User: The target is the FAD assembly factor SdhE from Alphaproteobacteria: MTLDHMRLPGNRQAGGKMEEHEERLRKLRMRSWRRGIKEMDLILGPFSDSEIEAMSPADLDLYEVLLNENDQDLYPWITARFSGNHPGPEQFSALLDRVADFARDRLAKKN

The starting antibody Fv has these heavy and light chains: VH: EVQLQQSGPELVKPGASVKISCKASGYTSTNSKMNWMKQSPEKSLEWIGEIRTNTGSTTDNQKFKAKATLTVDKSSSTAYMQLKSLTSEDSAVYYCARDALKYWGQGTSVTVSS VL: DIVLTQSPASLAVSLGQRATISCRASESVSFGSIHFLQWYQQKPGQPPKVLIYAASKLASGVPARFSGSGSGTDFSLNIHPVEEDDIAMYFCQQDFSRPYTFGGGTKLEIK

Predicted structure:
């Protein structure tokens, strides 16, 4: 309680920034795991658990924009990359490559 | 458009090593994987392993882990496979391939003779 | 390792007829609707050439008389009508799980 009473607006900005970041990551992970297609859960969910914490702010913003796309578009954009094809908007191309590569490697790990 | 040029045939003695090259030309994306396969007359194709051309990171078929070493030279767009401690069972044609095994090199014949 | 069993090992077909080659996997090579199963043609002294990828998708430049079907563990390659240029070995290949594996091959001849 005493520490909370000592928090000034500017001081709260520093602490609030960290809490906002962690809450943002939690929400993005939830959006990644709760898709409209079961396979999309298994593609985006593990990716978000593993990869988004280390993303730059710009990459994280782009990931959030990607998650706004519906699964009927995302699914073929990502899964075509399993066969060496790269459809979808250019703005997402590198991110889609990264998501597909992660998913592909994860699926193939069982040796 | 994408072309894979492998090094020429090798005739080697048992116990020796050989290093096969695979040079890529044309469009080669930054996150591509180079795969290596073995084909002997009595057996189907066997996957040896893959190497990420941008990082050098490898994933090997356990069967070939002690036999084959995969490397890449990014500056020359060339992947290599070294086969060591050669025996007659290693006599085969070896292929490189990339882009989900869509593009294949012409093959490198390795003959191990006593 | 996933074992791919092709049948028949050898097939002789009259010009203009249908050739059907089967590939059975020891475990599923599918992730939802995505099938990690390819078909290759190989002529003597040449590397394999991809005909079909993702079980049923025709590779660029490959004639439409080649087709693929199947899912899970059971796959087929069809050639109709068979032409003289089709004399070759045919292989299925899975890249679902490492190590990636190939079928034993089917030799197609014209009778």
């Amino acid at each position: 309680m005493t520490l909370d009473h000592m928090r000034l607006p500017g001081n709260r900005q520093a602490g609030g920034k960290m809490e906002e970041h962690e809450e943002r990551l939690r929400k993005l992970r939830m959006r990644s795991w709760r898709r409209g297609i079961k396979e999309m859960d298994l593609i985006l969910g593990p990716f978000s658990d593993s990869e988004i914490e280390a993303m730059s702010p710009a990459d994280l913003d782009l990931y959030e924009v990607l998650l706004n796309e519906n699964d009927q578009d995302l699914y073929p954009w990502i899964t075509a990359r399993f066969s060496g094809n790269h459809p979808g908007p250019e703005q997402f191309s590198a991110l889609l490559d990264r998501v597909a590569d992660f998913a592909r490697d994860r699926l193939a790990k069982k040796n | 458009e994408v072309q894979l040029q492998q090094s020429g045939p090798e005739l080697v003695k048992p116990g020796a090593s050989v290093k096969i090259s695979c040079k890529a030309s044309g469009y080669t994306s930054t996150n591509s994987k180079m795969n290596w396969m073995k084909q002997s007359p009595e057996k189907s194709l066997e996957w040896i392993g893959e190497i990420r051309t941008n990082t050098g990171s490898t994933t090997d078929n356990q069967k070939f882990k002690a036999k084959a070493t995969l490397t890449v030279d990014k500056s020359s767009s060339t992947a290599y496979m070294q086969l060591k401690s050669l025996t007659s069972e290693d006599s085969a044609v070896y292929y490189c391939a990339r882009d989900a095994l869509k593009y294949w090199g012409q093959g490198t014949s390795v003959t191990v003779s006593s | 390792d996933i074992v791919l069993t092709q049948s028949p090992a050898s097939l002789a077909v009259s010009l203009g007829q249908r050739a059907t080659i089967s590939c059975r996997a020891s475990e599923s090579v599918s992730f939802g609707s995505i099938h990690f199963l390819q078909w290759y043609q190989q002529k003597p002294g040449q590397p394999p050439k991809v005909l079909i990828y993702a079980a049923s998708k025709l590779a660029s430049g490959v004639p439409a008389r080649f087709s693929g079907s199947g899912s899970g563990t059971d796959f087929s390659l069809n050639i109709h009508p068979v032409e003289e240029d089709d004399i070759a070995m045919y292989f299925c290949q899975q890249d679902f799980s490492r190590p990636y594996t190939f079928g034993g091959g089917t030799k197609l001849e014209i009778k």

Where does it sit?

Advisor: On a mostly helical surface that includes the target's E39, L42 and I43, its Y75 to S83 stretch, and its D101 to A108 stretch. Every structure and binding outcome here is computed, not measured. Numbering runs sequentially along each chain, without an antibody scheme. Antibody residues are marked heavy or light, and unmarked ones belong to the target.

User: Heavy A100 in CDR-H3 rests on S83, and light F31 in CDR-L1 lies against E39, L42, I43 and L107. What does heavy A100G + light F31W do?

Advisor: Predicted affinity is about the same, so the starting Fv remains the working design. The glycine lets go of S83, and the tryptophan keeps all its partners but L42. Another aromatic ring seems acceptable on this largely hydrophobic patch, though the two replacements could offset each other.

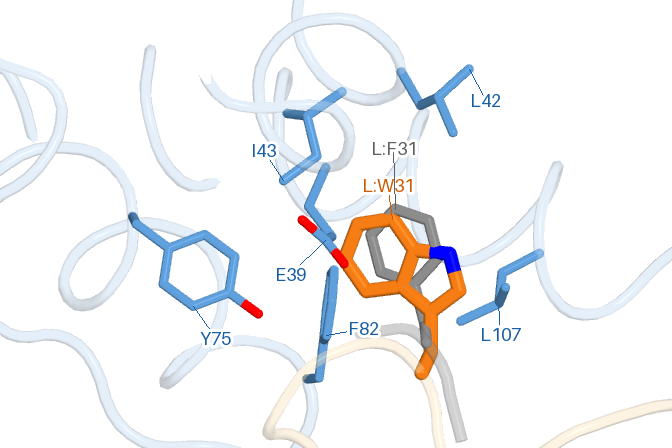
Light F31W near E39, L42, I43 and L107, with the old side chain gray, the new one orange and target residues blue. Dashes in these pictures mark polar contacts in a single prediction; the text goes by what most predictions agree on, which may be fewer bonds.

User: Light F36 in CDR-L1 contacts F82 and R104, while light Y100 in CDR-L3 only grazes R104 and A108. How does light F36L + light Y100F fare?

Advisor: This mutant is expected to be a weaker binder. The leucine keeps F82 but loses R104, and the phenylalanine stays as peripheral as the tyrosine. Either the smaller side chain or the missing hydroxyl could be responsible.

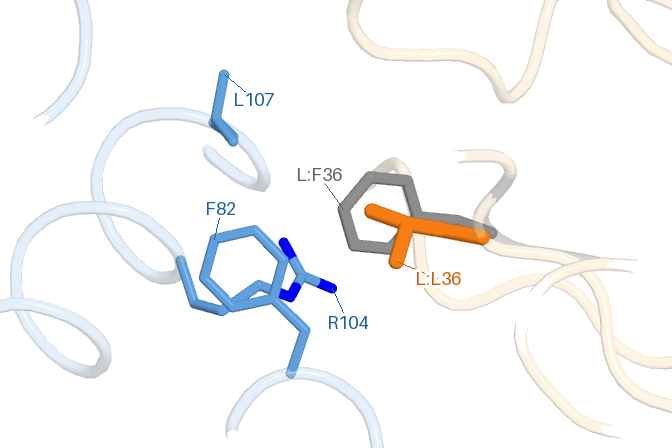
Light F36L with the target's F82, R104 and L107.

User: Light D95 in CDR-L3 holds R104 through a salt bridge and a backbone hydrogen bond. What about light F36W + light D95R, which also changes the ring on F82 and R104?

Advisor: The calculation strongly disfavors it and yields no reliable bound arrangement. Placing an arginine opposite R104 probably turns attraction into repulsion, but the bulkier tryptophan may contribute too.

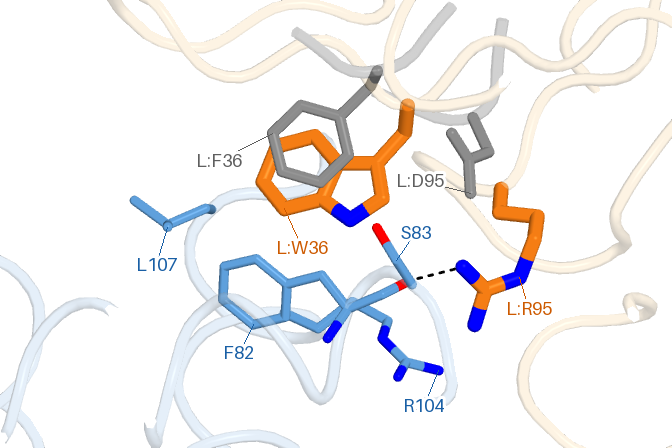
Light F36W + light D95R with the target's F82, S83, R104 and L107.

User: Light S97 in CDR-L3 hardly reaches A108 and K110. What happens with light S97R?

Advisor: Predicted affinity rises, and this mutant becomes the working design. The arginine hydrogen-bonds to the backbone of L107 and lies against K109. Its length probably lets it reach the end of this helix, where backbone carbonyls tend to be available to a donor.

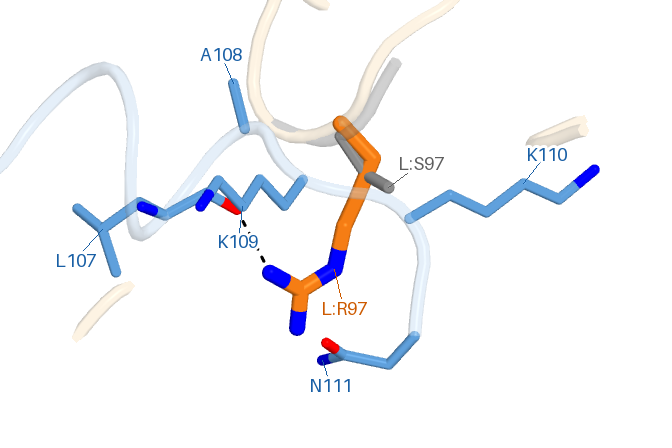
Light S97R with the target's L107 through N111.

User: Heavy K102 in CDR-H3 skims S83, G84 and N85, as light Y100 does R104 and A108. How does heavy K102R + light Y100K compare?

Advisor: Predicted affinity falls sharply. The arginine remains marginal, the lysine has no lasting target contact, and light D95 loses its salt bridge to R104. The new lysine might compete for that aspartate or unsettle the loop, although neither replacement is isolated here.

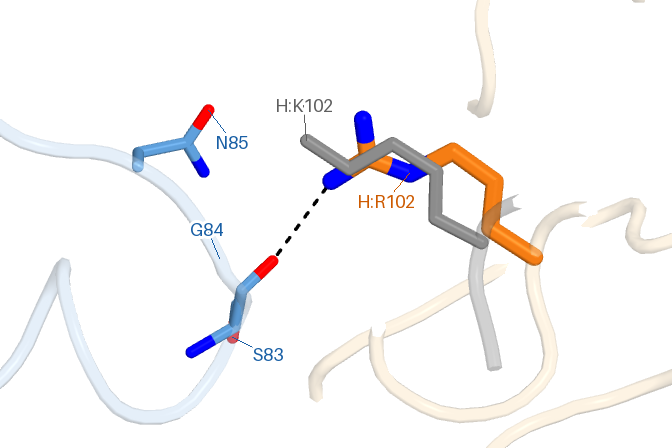
Heavy K102R with the target's S83, G84 and N85.

User: In the working design, light F36 touches L107 as well as F82 and R104. What about light F36D?

Advisor: It is expected to be a much weaker binder, and the complex cannot be modelled with confidence. An aspartate might seem a match for R104, but burying a short, charged group beside F82 and L107 is probably too costly.

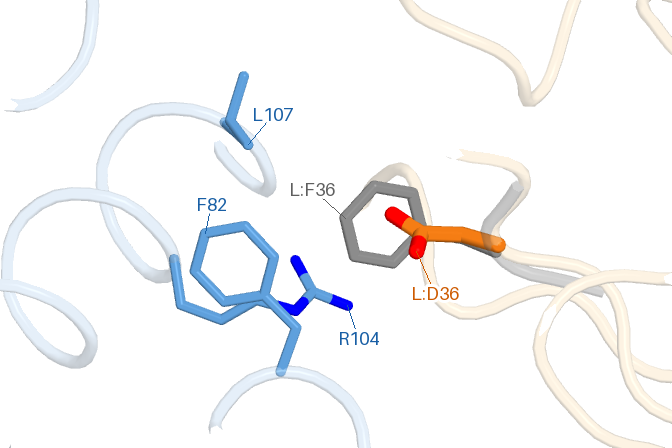
Light F36D, laid onto the earlier design's pose, with the target's F82, R104 and L107.

User: Light Y53 is a framework residue that leans on S83. What does light Y53W do?

Advisor: The mutant is heavily disfavored by the calculation. Tryptophan touches A80 and N85 in addition to S83, so the contacts alone don't explain the loss. The larger ring may fit poorly, or the tyrosine hydroxyl may matter.

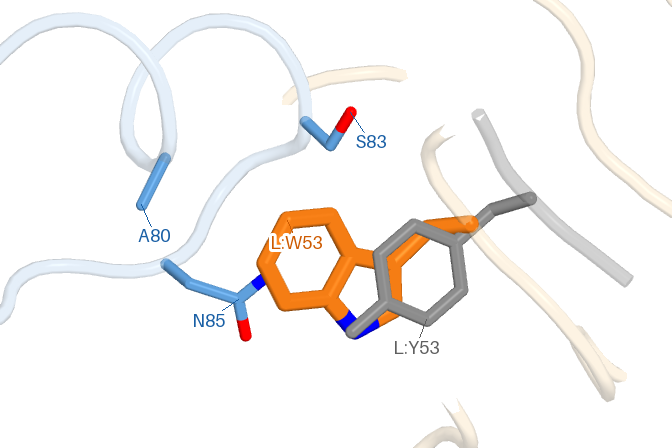
Light Y53W with the target's A80, S83 and N85.

User: And light Y53L, at that same contact with S83?

Advisor: Again predicted affinity falls a long way. Leucine makes no persistent contact with the target. With both a larger and a smaller side chain disfavored, the position appears to need tyrosine's particular shape or polarity.

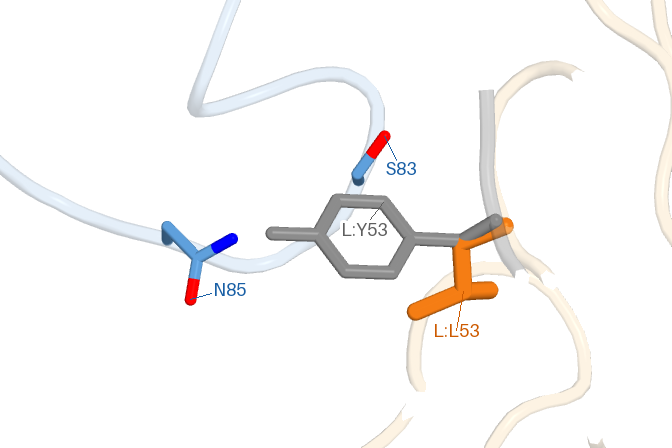
Light Y53L with the target's S83 and N85.

User: What does light F36L do by itself, replacing the ring against F82, R104 and L107?

Advisor: The calculation shows no clear preference, and the working design stays. Leucine keeps F82 and R104 but not L107, while heavy K33 gains a salt bridge to D101. A moderately sized hydrophobic group seems sufficient. That points toward light Y100F as the cost in the earlier pair, though that mutant also lacked light S97R.

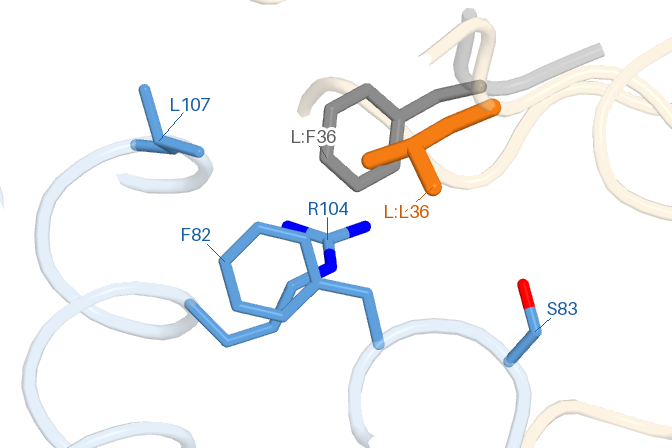
Light F36L with the target's F82, S83, R104 and L107.

User: Light I34 in CDR-L1 sits against Y75 and T79. How does light I34M fare?

Advisor: The expectation is a weaker binder. Methionine keeps T79 but trades Y75 for F82. The compact, branched isoleucine probably fills this spot better than a long, flexible side chain.

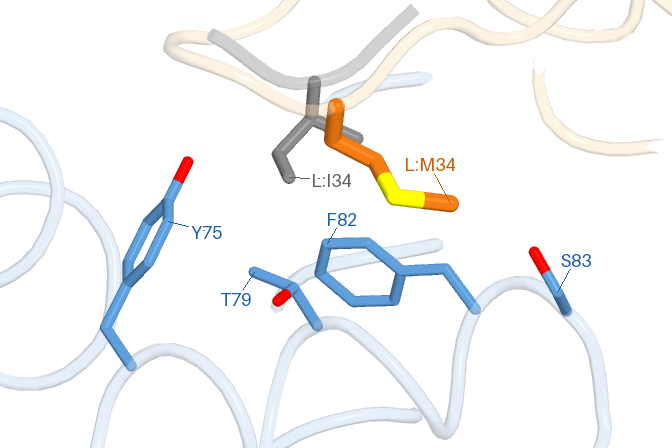
Light I34M with the target's Y75, T79, F82 and S83.

User: Heavy T30 in CDR-H1 has no regular target contact, whereas light F31 covers E39, L42, I43 and L107. What about heavy T30H + light F31R?

Advisor: Predicted affinity falls steeply. The histidine meets A94 and D97, with a backbone hydrogen bond to the latter. The arginine retains only L107, bonding to its backbone. Heavy D99 and heavy K102 gain hydrogen bonds, but heavy R52 loses a salt bridge to D105 and light R98 loses A108. Uncovering the hydrophobic patch is a plausible cause, though the histidine may share the blame.

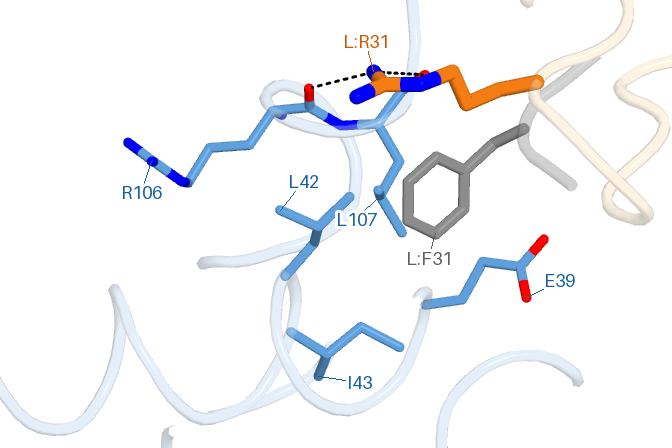
Light F31R with the target's E39, L42, I43, R106 and L107.

User: Light S33 in CDR-L1 hydrogen-bonds to Y75. What happens with light S33I?

Advisor: The calculation disfavors it. Isoleucine still touches Y75, but its side chain cannot form a hydrogen bond. Nonpolar contact apparently does not make up for the small polar partner.

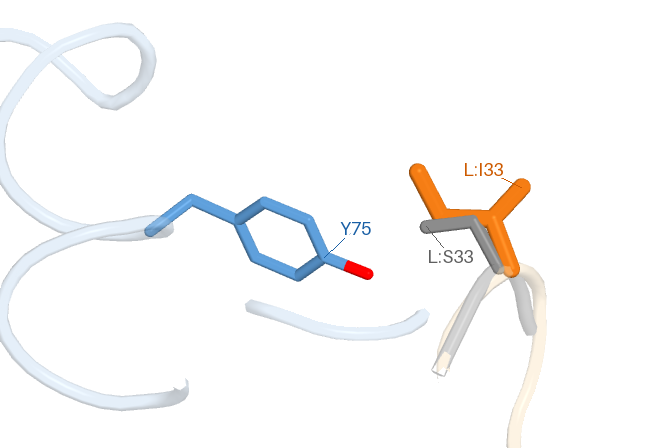
Light S33I with the target's Y75.

User: Light R97 bonds to the L107 backbone and rests on K109. What does light R97E do?

Advisor: Predicted affinity falls. Glutamate stays against K109 and forms a salt bridge with it, but the bond to L107 disappears. Elsewhere, light F31 slips off E39 and I43 and heavy R52 loses D105, while heavy K102 picks up G84 and light I34 picks up F82. A donor that reaches the backbone seems more useful here than an opposite charge for the lysine.

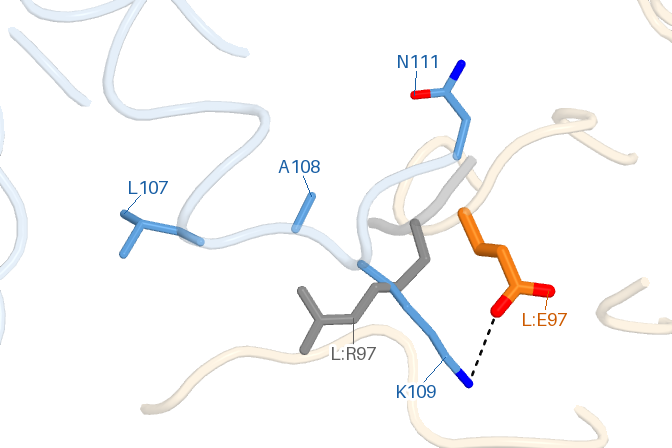
Light R97E with the target's L107, A108, K109 and N111.

User: Heavy N31 in CDR-H1 just brushes D97. How does heavy N31R compare?

Advisor: Predicted affinity is essentially unchanged, so it is not carried forward. The arginine lies along the target's D97, R98 and D101 and makes a salt bridge with D101. It also comes close to the positive charge of the target's R98, which may cancel the benefit.

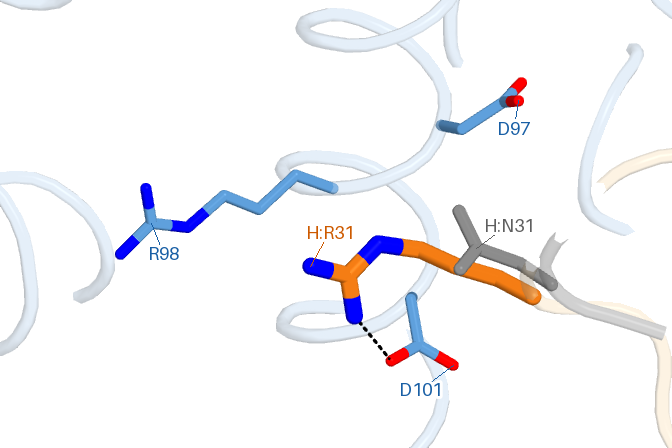
Heavy N31R with the target's D97, R98 and D101.

User: What about light Y100H, where the tyrosine has only glancing contact with R104 and A108?

Advisor: It is strongly disfavored by the calculation, with no trustworthy placement on the target. Such faint contacts don't account for that. Every mutant altering this tyrosine has been disfavored, so it may support CDR-L3 or the pairing of the two chains.

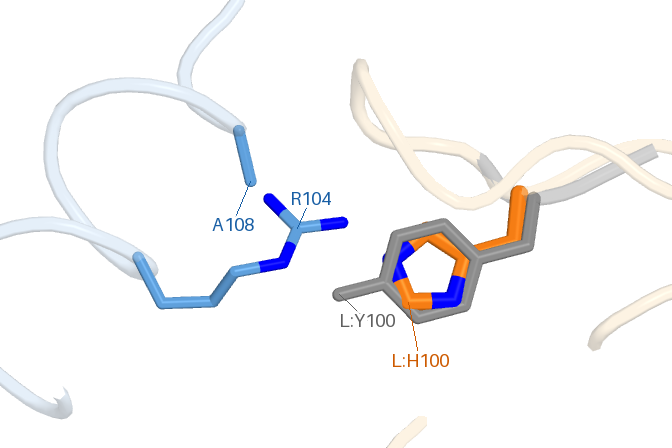
Light Y100H with the target's R104 and A108.

User: Heavy A100 rests on S83. Light R98 in CDR-L3 forms a salt bridge with D105 and lies against A108, with a hydrogen bond between their backbones. What does heavy A100T + light R98Y do?

Advisor: This mutant is expected to be a stronger binder and becomes the working design, keeping light S97R. The threonine stays on S83. The tyrosine gives up the salt bridge, keeps both interactions with A108 and adds contact with K109, while heavy T30 gains a hydrogen bond to D97. Broader packing may outweigh the lost charge pair, but neither replacement can be credited alone.

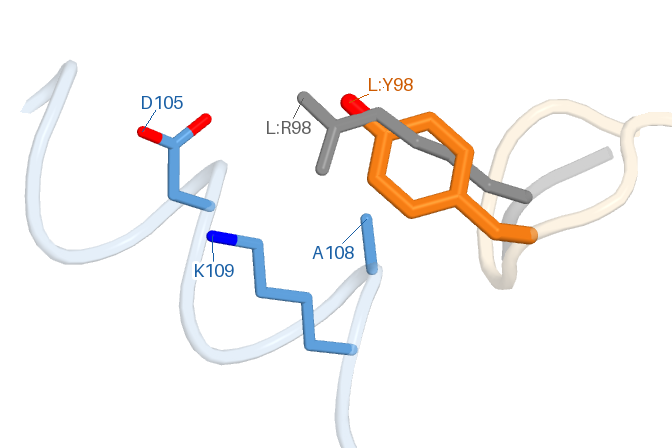
Light R98Y with the target's D105, A108 and K109.

User: Heavy K102 now hydrogen-bonds to the S83 backbone, and light G32 in CDR-L1 is at the fringe of E39 and Y75. How does heavy K102L + light G32M fare?

Advisor: Predicted affinity falls greatly, and no dependable complex emerges. Leucine cannot supply the lysine's hydrogen bond, and methionine may crowd the target or distort a turn that relies on glycine. Either could be the cause.

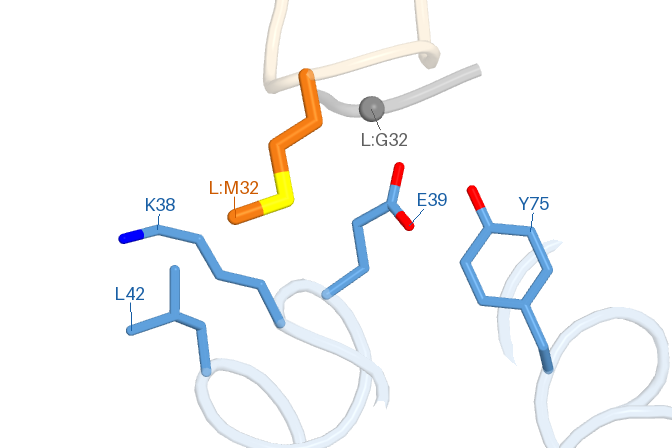
Light G32M with the target's K38, E39, L42 and Y75.

User: Which design is best overall?

Advisor: The one carrying heavy A100T + light S97R + light R98Y. Its modelled interface is confident, and it is expected to be a much stronger binder than the starting Fv.

Its sequence is: VH: EVQLQQSGPELVKPGASVKISCKASGYTSTNSKMNWMKQSPEKSLEWIGEIRTNTGSTTDNQKFKAKATLTVDKSSSTAYMQLKSLTSEDSAVYYCARDTLKYWGQGTSVTVSS VL: DIVLTQSPASLAVSLGQRATISCRASESVSFGSIHFLQWYQQKPGQPPKVLIYAASKLASGVPARFSGSGSGTDFSLNIHPVEEDDIAMYFCQQDFRYPYTFGGGTKLEIK

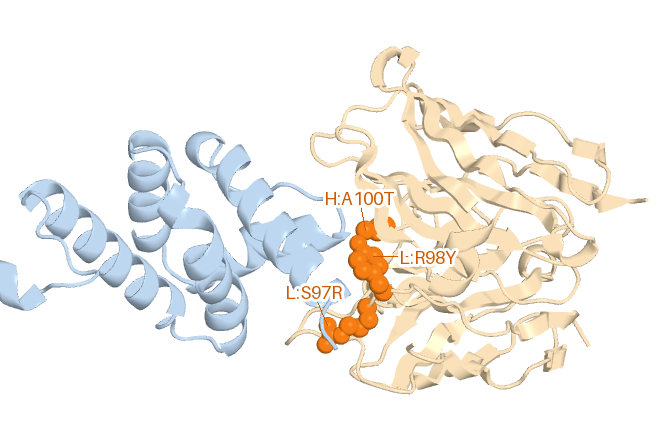
The final complex, with the target pale blue, the antibody pale orange and the side chains that differ from the start as orange spheres.

User: What does this target want from a binder?

Advisor: The predictions favor nonpolar cover from CDR-L1: an aromatic at light 31 over L42, I43 and L107, isoleucine at light 34 against Y75 and T79, and phenylalanine or leucine at light 36 against F82. They also favor serine at light 33 for Y75 and tyrosine at light 53 beside S83.

In CDR-L3, they favor aspartate at light 95 facing R104 and a long hydrogen-bond donor at light 97 for the L107 backbone. Tyrosine at light 98, on A108 and K109, is favored together with threonine at heavy 100, on S83. In the final model, heavy R52 pairs with D101 and D105, heavy K33 with D105, and heavy K102 with the S83 backbone.

The calculations argue against charges on the hydrophobic patches, a positive residue opposite R104, and replacing light Y53 or light Y100, however little they touch the target. An added salt bridge does not by itself ensure higher predicted affinity.